Interviewer: The target is an HU family DNA-binding protein from Bacteroides.

Target sequence: MNKYELISGIAKHSGLTHNQVRKCLTGLLKVIKETLINEEKISIRGLGTFRLEETKVRKGYNIQTGQTVDISSRKIVRFRMSSWLLDLKRLF

Starting minibinder: MSEEEKLEEEFDEMIEAANKRLDEILDAMKEAESKEEFKKLQEELIKFKRELNDKGEKMLKKMPKEKAEEKKDKLGVFMFGIIIHIELIKELN

Here is the predicted structure of the unmutated complex.
Amino acid sequence: MNKYELISGIAKHSGLTHNQVRKCLTGLLKVIKETLINEEKISIRGLGTFRLEETKVRKGYNIQTGQTVDISSRKIVRFRMSSWLLDLKRLF
Amino acid sequence: MSEEEKLEEEFDEMIEAANKRLDEILDAMKEAESKEEFKKLQEELIKFKRELNDKGEKMLKKMPKEKAEEKKDKLGVFMFGIIIHIELIKELN
């Protein structure tokens, strides 16, 4: 299942158009992003937990200035599927 | 153990292994030493998503319809999480 197949599946089950679902998905991503920046974690029952993690700040060397500089960290998002969802027998 | 129960167990084990594999890729991204290495790991994450989906779809075709629908929901939720994950990493970097 890719992004387009996901949009199609949601549209089918919700009765929304593909465009409406795409807009909802965009809004969802924005809300999750803003929540992670402020709280570093969001948990959604039935789906799982998203957690913001960063790489460590690395030192770089600027040949032109001869100084070390901080190289900007990269962000990752860790998604952990709910153990509750992994055991469907208990919940569904 | 019946053949049907064995296939269901293999599917669930695939999902658990996929969860572990996802963690391994993310750990590698966290420890990446260059932008090039980080980008290669993002591409690996996309490839992992595709391969998991293809494997899952093949296994679902072998199951009775009612059971396949149940396992399809589980796969769908996991795939949703991975898709959101890939998009979030891209937007944050």

Designer: All structures and binding outcomes here are computed predictions, not measurements.

Interviewer: What does p.Glu33Lys + p.Ile89Thr do to the binder?

Designer: It is computed to be favorable, and both substitutions are kept. The start has no reliable placement, but now Thr89, in helix 3, hydrogen-bonds to the target's Val77 backbone, while loop residue Lys33 grazes target Ile71 and Arg74. That bond may help position the helix, though neither substitution is tested alone.

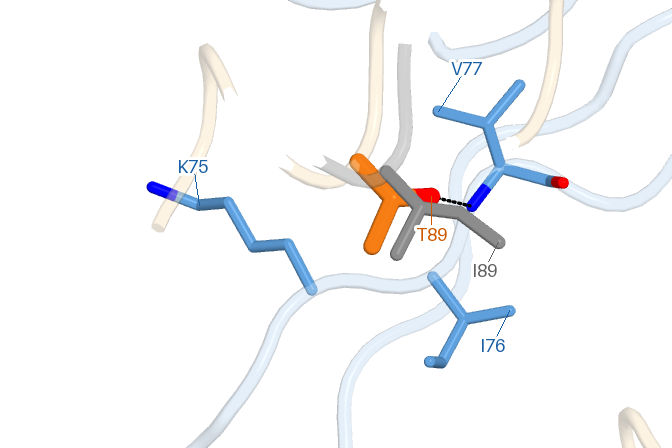
The p.Ile89Thr site, with the old side chain gray, the new one orange, and target Lys75, Ile76 and Val77 blue. Only one of the repeated predictions is pictured each time, with dashes for its possible hydrogen bonds; some don't hold up in repeat predictions, and the text doesn't count them.

Interviewer: And p.Lys49Arg + p.Asn53Asp, in helix 2?

Designer: The pair is predicted to be neutral and is dropped. Arg49 trades a hydrogen bond to the target's Met1 backbone for contact with Asn2. Asp53 retains asparagine's Met1 contacts but brings a negative charge near target Glu5.

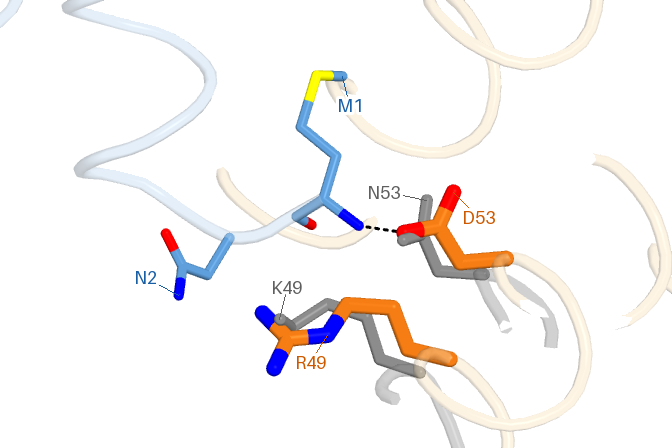
Substitutions p.Lys49Arg + p.Asn53Asp beside target Met1 and Asn2.

Interviewer: What about p.Glu31Leu + p.Gly76Lys + p.Leu92Ile?

Designer: It ties with the best design so far in silico, so none stays. In helix 1, Leu31 gives up a salt bridge to target Arg58. In helix 3, Lys76 only skims the target, and Ile92 keeps target Lys75 but loses Lys33 and Ile37. New packing elsewhere may offset the losses.

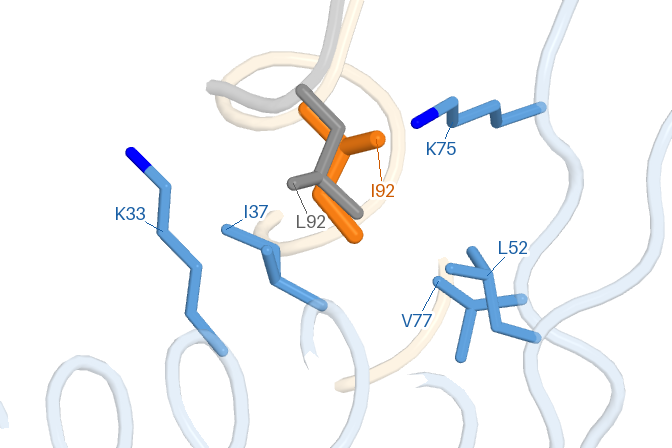
Substitution p.Leu92Ile among target Lys33, Ile37 and Lys75.

Interviewer: How does p.Phe78Val + p.Gly81Arg fare, in helix 3?

Designer: It underperforms badly in silico, leaving no credible binding arrangement. Beforehand, Phe78 rests on target Met81, and Gly81 lies just off target Phe50 and Phe79. Valine probably removes useful packing, while arginine would push a long, charged chain into an aromatic patch. Either could be responsible.

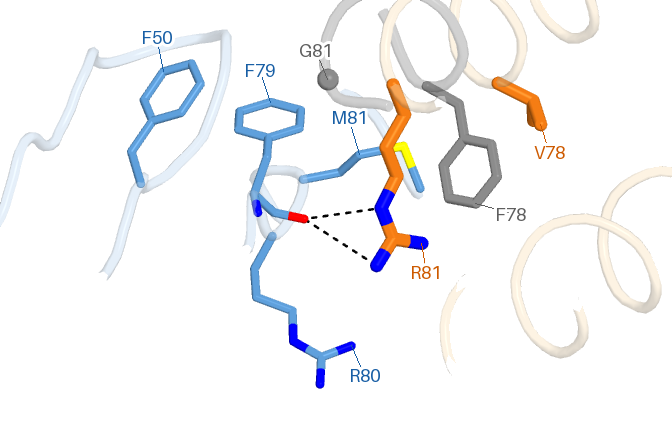
Substitutions p.Phe78Val + p.Gly81Arg with target Phe50, Phe79 and Met81.

Interviewer: What comes of p.Lys30Leu + p.Ile83Phe?

Designer: This is expected to be a stronger binder and becomes the best design so far. In helix 1, Leu30 exchanges a salt bridge with target Glu53 for broader packing across Glu53, Glu54, Thr55 and Ile76. In helix 3, Ile83 touches target Asn2, whereas Phe83 reaches Lys3, Leu6 and Leu25. Both plausibly bury more nonpolar surface.

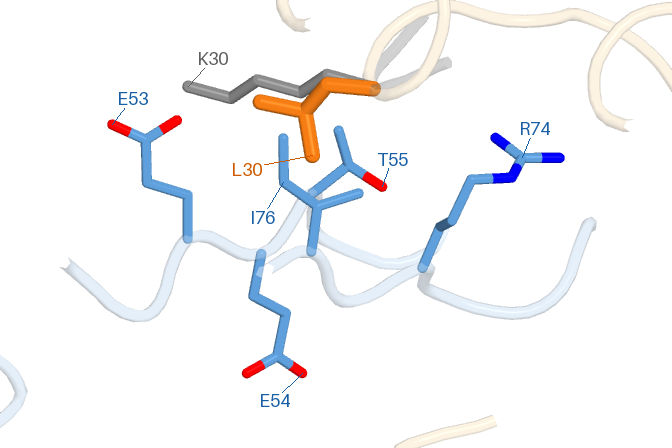
Substitution p.Lys30Leu against target Glu53, Glu54, Thr55 and Ile76.

Interviewer: And p.Leu88Ile + p.Asn93Arg?

Designer: That is computed to be unfavorable. Ile88, in helix 3, meets the same target residues as leucine: Leu29, Ile32, Lys33 and Val77. At the binder's tail, Arg93 loses asparagine's hydrogen bond to the target's Lys75 backbone. The cost could lie there or in isoleucine's different branching.

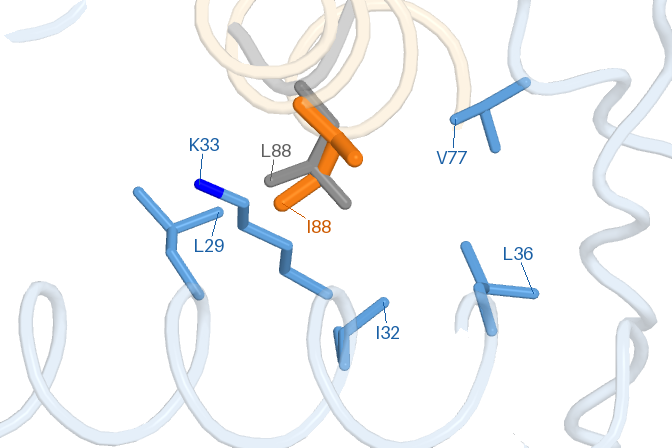
Substitution p.Leu88Ile amid target Leu29, Ile32, Lys33 and Val77.

Interviewer: What does p.Lys74Met do in helix 3?

Designer: It is predicted to be neutral, so lysine stays. The side chain moves from target Met81 to Trp84 and Leu88, apparently swapping one contact patch for a comparable one.

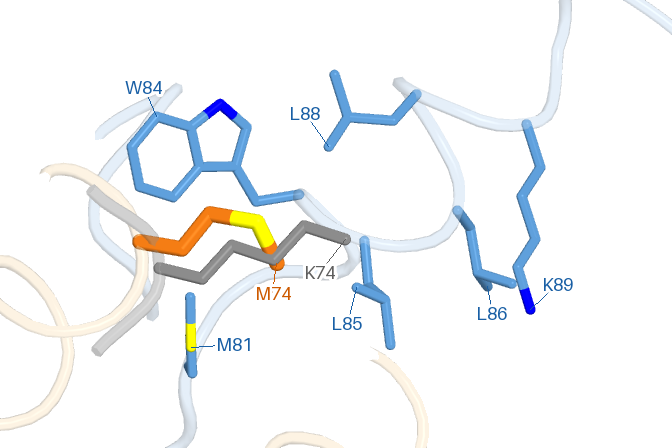
Substitution p.Lys74Met near target Met81, Trp84 and Leu88.

Interviewer: And p.Phe83Tyr + p.His85Tyr, along the same helix?

Designer: The pair is predicted to be severely deleterious, with no dependable docking. Tyr83 would add a hydroxyl where phenylalanine nestles against target Leu6 and Leu25. Tyr85 may be too long to preserve histidine's hydrogen bond to the target's Val77 backbone. Their effects cannot be separated.

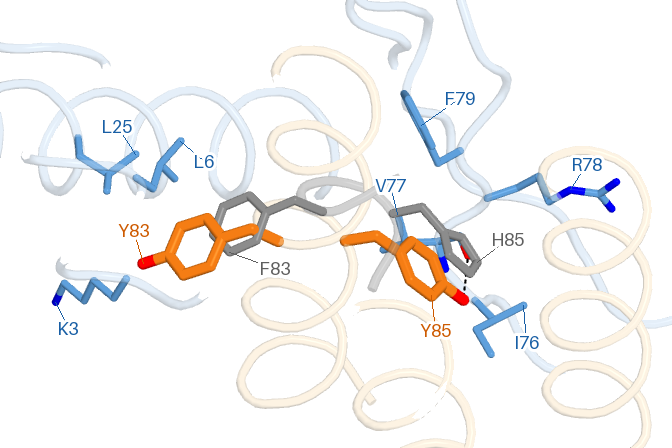
Substitutions p.Phe83Tyr + p.His85Tyr with target Leu6, Leu25 and Val77.

Interviewer: How about p.Glu31Leu + p.Glu91Gln + p.Leu92Tyr?

Designer: It is expected to be a weaker binder. Tyr92 extends beyond leucine's contact with target Lys33 to Ile37, Leu52, Lys75 and Val77. However, position 31 loses its salt bridge to target Arg58, and position 91, in helix 3, loses another to Lys33. Touching more residues need not mean fitting better.

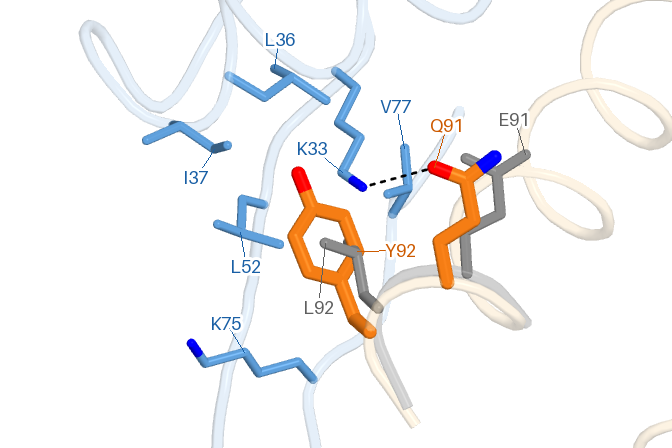
Substitutions p.Glu91Gln + p.Leu92Tyr beside target Lys33, Ile37 and Leu52.

Interviewer: What happens with p.Lys74Trp + p.Val77Met, in helix 3?

Designer: The computed result is about unchanged, and neither is kept. Trp74 adds target Leu85 to its Met81 contact, while Met77 loses both and holds only Leu47. The packing seems merely redistributed.

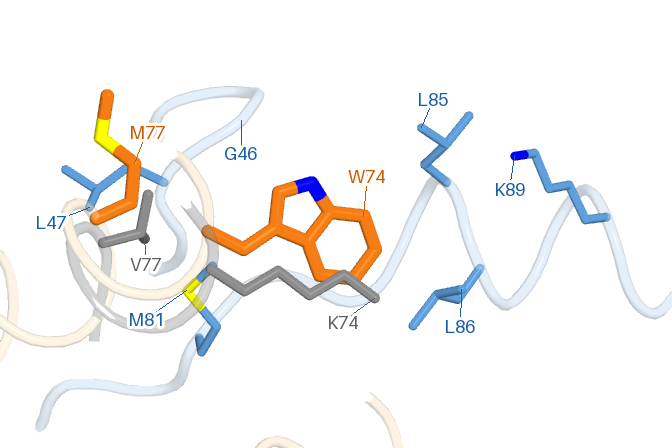
Substitutions p.Lys74Trp + p.Val77Met near target Leu47, Met81 and Leu85.

Interviewer: And p.Glu31Lys alone?

Designer: The charge reversal is predicted to be neutral and is set aside. Lys31 makes no lasting contact, which suggests that glutamate's salt bridge to target Arg58 contributes little.

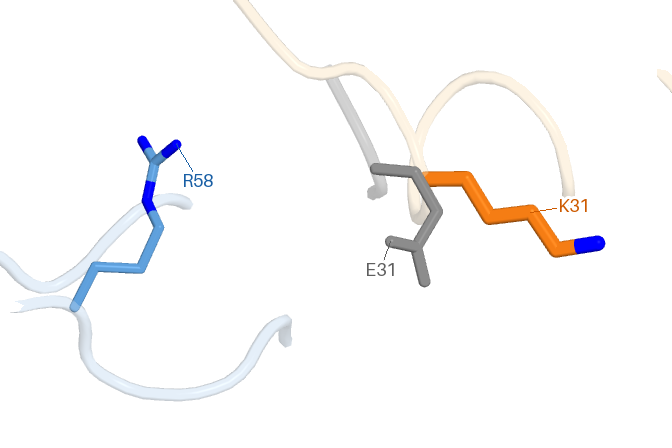
Substitution p.Glu31Lys with target Arg58.

Interviewer: What about p.His85Gln?

Designer: It outperforms the best design so far in silico and is carried forward. Gln85 keeps the hydrogen bond to the target's Val77 backbone and adds packing against Val77 and Phe79. A flexible amide probably fits along this strand more closely than a ring does.

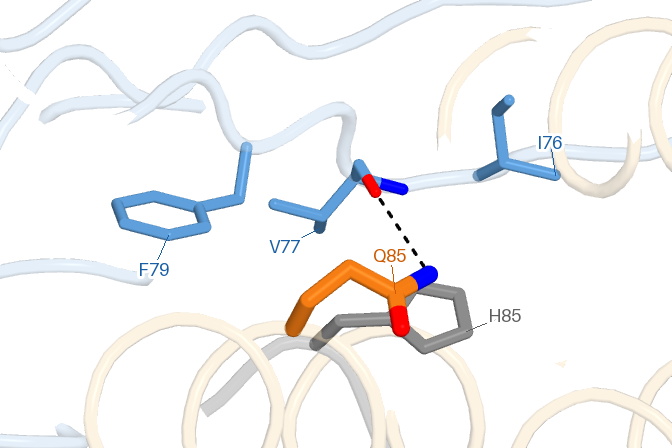
Substitution p.His85Gln alongside target Ile76, Val77 and Phe79.

Interviewer: How does p.Asp73Glu do, in helix 3?

Designer: It comes out level in silico, so aspartate remains. Asp73 has no stable partner, and the longer glutamate only brushes target Trp84, as might be expected at the interface's rim.

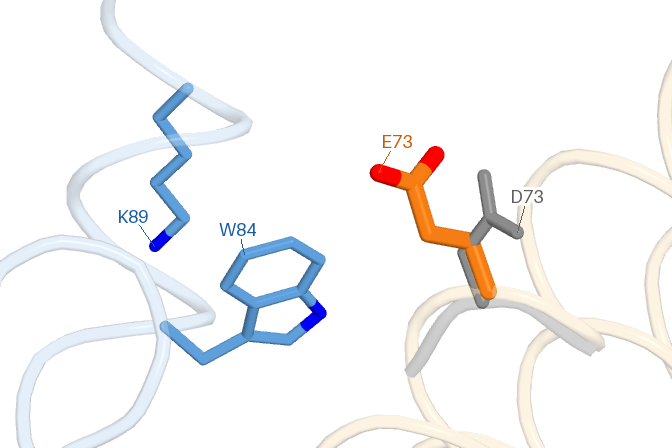
Substitution p.Asp73Glu near target Trp84 and Lys89.

Interviewer: And p.Glu31Lys + p.Lys49Asp + p.Glu91Ser?

Designer: Together they are predicted to be beneficial, and all are kept. Lys31 drops a faint contact with target Arg58, and Asp49 bonds to the target's Met1 backbone, as lysine does. Ser91 replaces the salt bridge to target Lys33 with a hydrogen bond. These contacts do not clearly explain the gain.

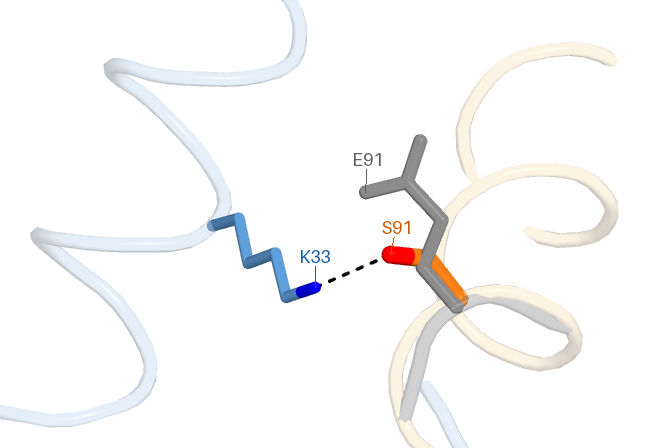
Substitution p.Glu91Ser beside target Lys33.

Interviewer: What does p.Leu92Gln do?

Designer: It is computed to be unfavorable. Leucine lies against target Lys33, Ile37 and Lys75; glutamine touches Leu52 and Lys75, and the binder's neighboring Ser91 loses its hydrogen bond. A polar amide probably suits this patch less well than an aliphatic chain, which can pack against even the lysines' hydrocarbon stems.

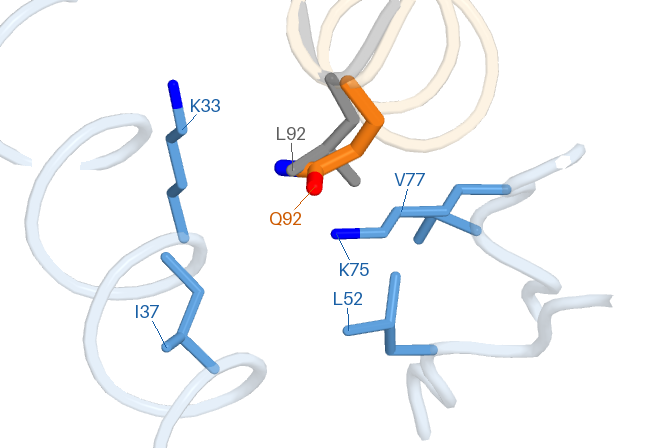
Substitution p.Leu92Gln among target Lys33, Ile37, Leu52 and Lys75.

Interviewer: And p.Glu8Trp + p.Gly81Tyr?

Designer: This is expected to be a much weaker binder. Trp8, in helix 1, forfeits a salt bridge to target Lys89. Tyr81 presses on target Ile44, Leu47, Phe50 and Phe79, where glycine makes scant contact, while binder Val77 loses target Leu47 and Met81. The ring may wedge the helix away, although the lost bridge could matter too.

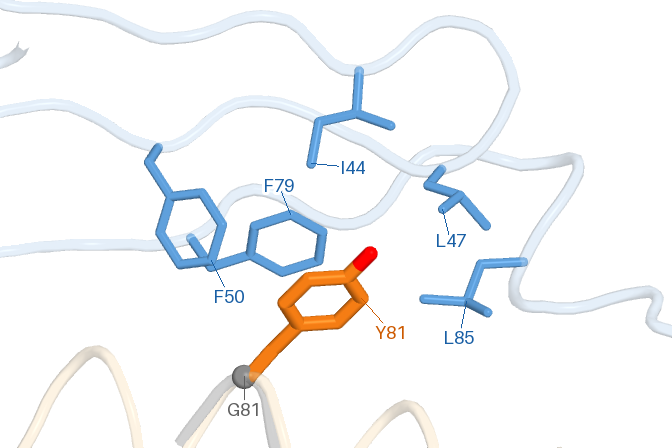
Substitution p.Gly81Tyr against target Ile44, Leu47, Phe50 and Phe79.

Interviewer: Which design is best overall?

Designer: The one carrying p.Lys30Leu + p.Glu31Lys + p.Glu33Lys + p.Lys49Asp + p.Ile83Phe + p.His85Gln + p.Ile89Thr + p.Glu91Ser. It far outperforms the start in silico, with a confidently predicted interface.

Final sequence: MSEEEKLEEEFDEMIEAANKRLDEILDAMLKAKSKEEFKKLQEELIKFDRELNDKGEKMLKKMPKEKAEEKKDKLGVFMFGIFIQIELTKSLN

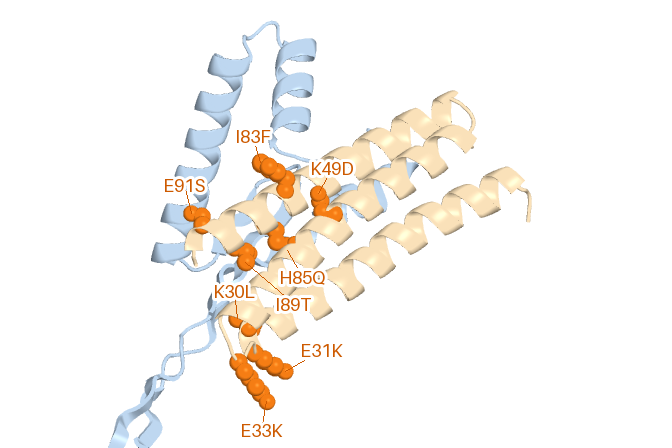
The final complex, with the target pale blue, the binder pale orange, and side chains that differ from the start as orange spheres.

Interviewer: What does this target want from a binder?

Designer: The predictions favor a nonpolar face on helix 3. Binder Val77 and Phe78 cover target Met81, Phe80 and Phe83 meet the patch around target Leu6, and Ile84 and Leu88 sit on target Leu29 and Ile32. Leucines at binder positions 30 and 92 extend that packing.

They also favor polar side chains that bond to the target's strand backbone from Lys75 to Phe79, here Gln85, Thr89 and Asn93. Around this core, binder Asp23 and Asp27 pair with target Arg78, and binder Glu8 with target Lys89.

They disfavor glutamine at 92. Judging only from combined substitutions, they also argue against bulk at 81, shrinking Phe78, tyrosines at 83 and 85, and losing the Asn93 bond. Positions 31, 73 and 74 appear tolerant.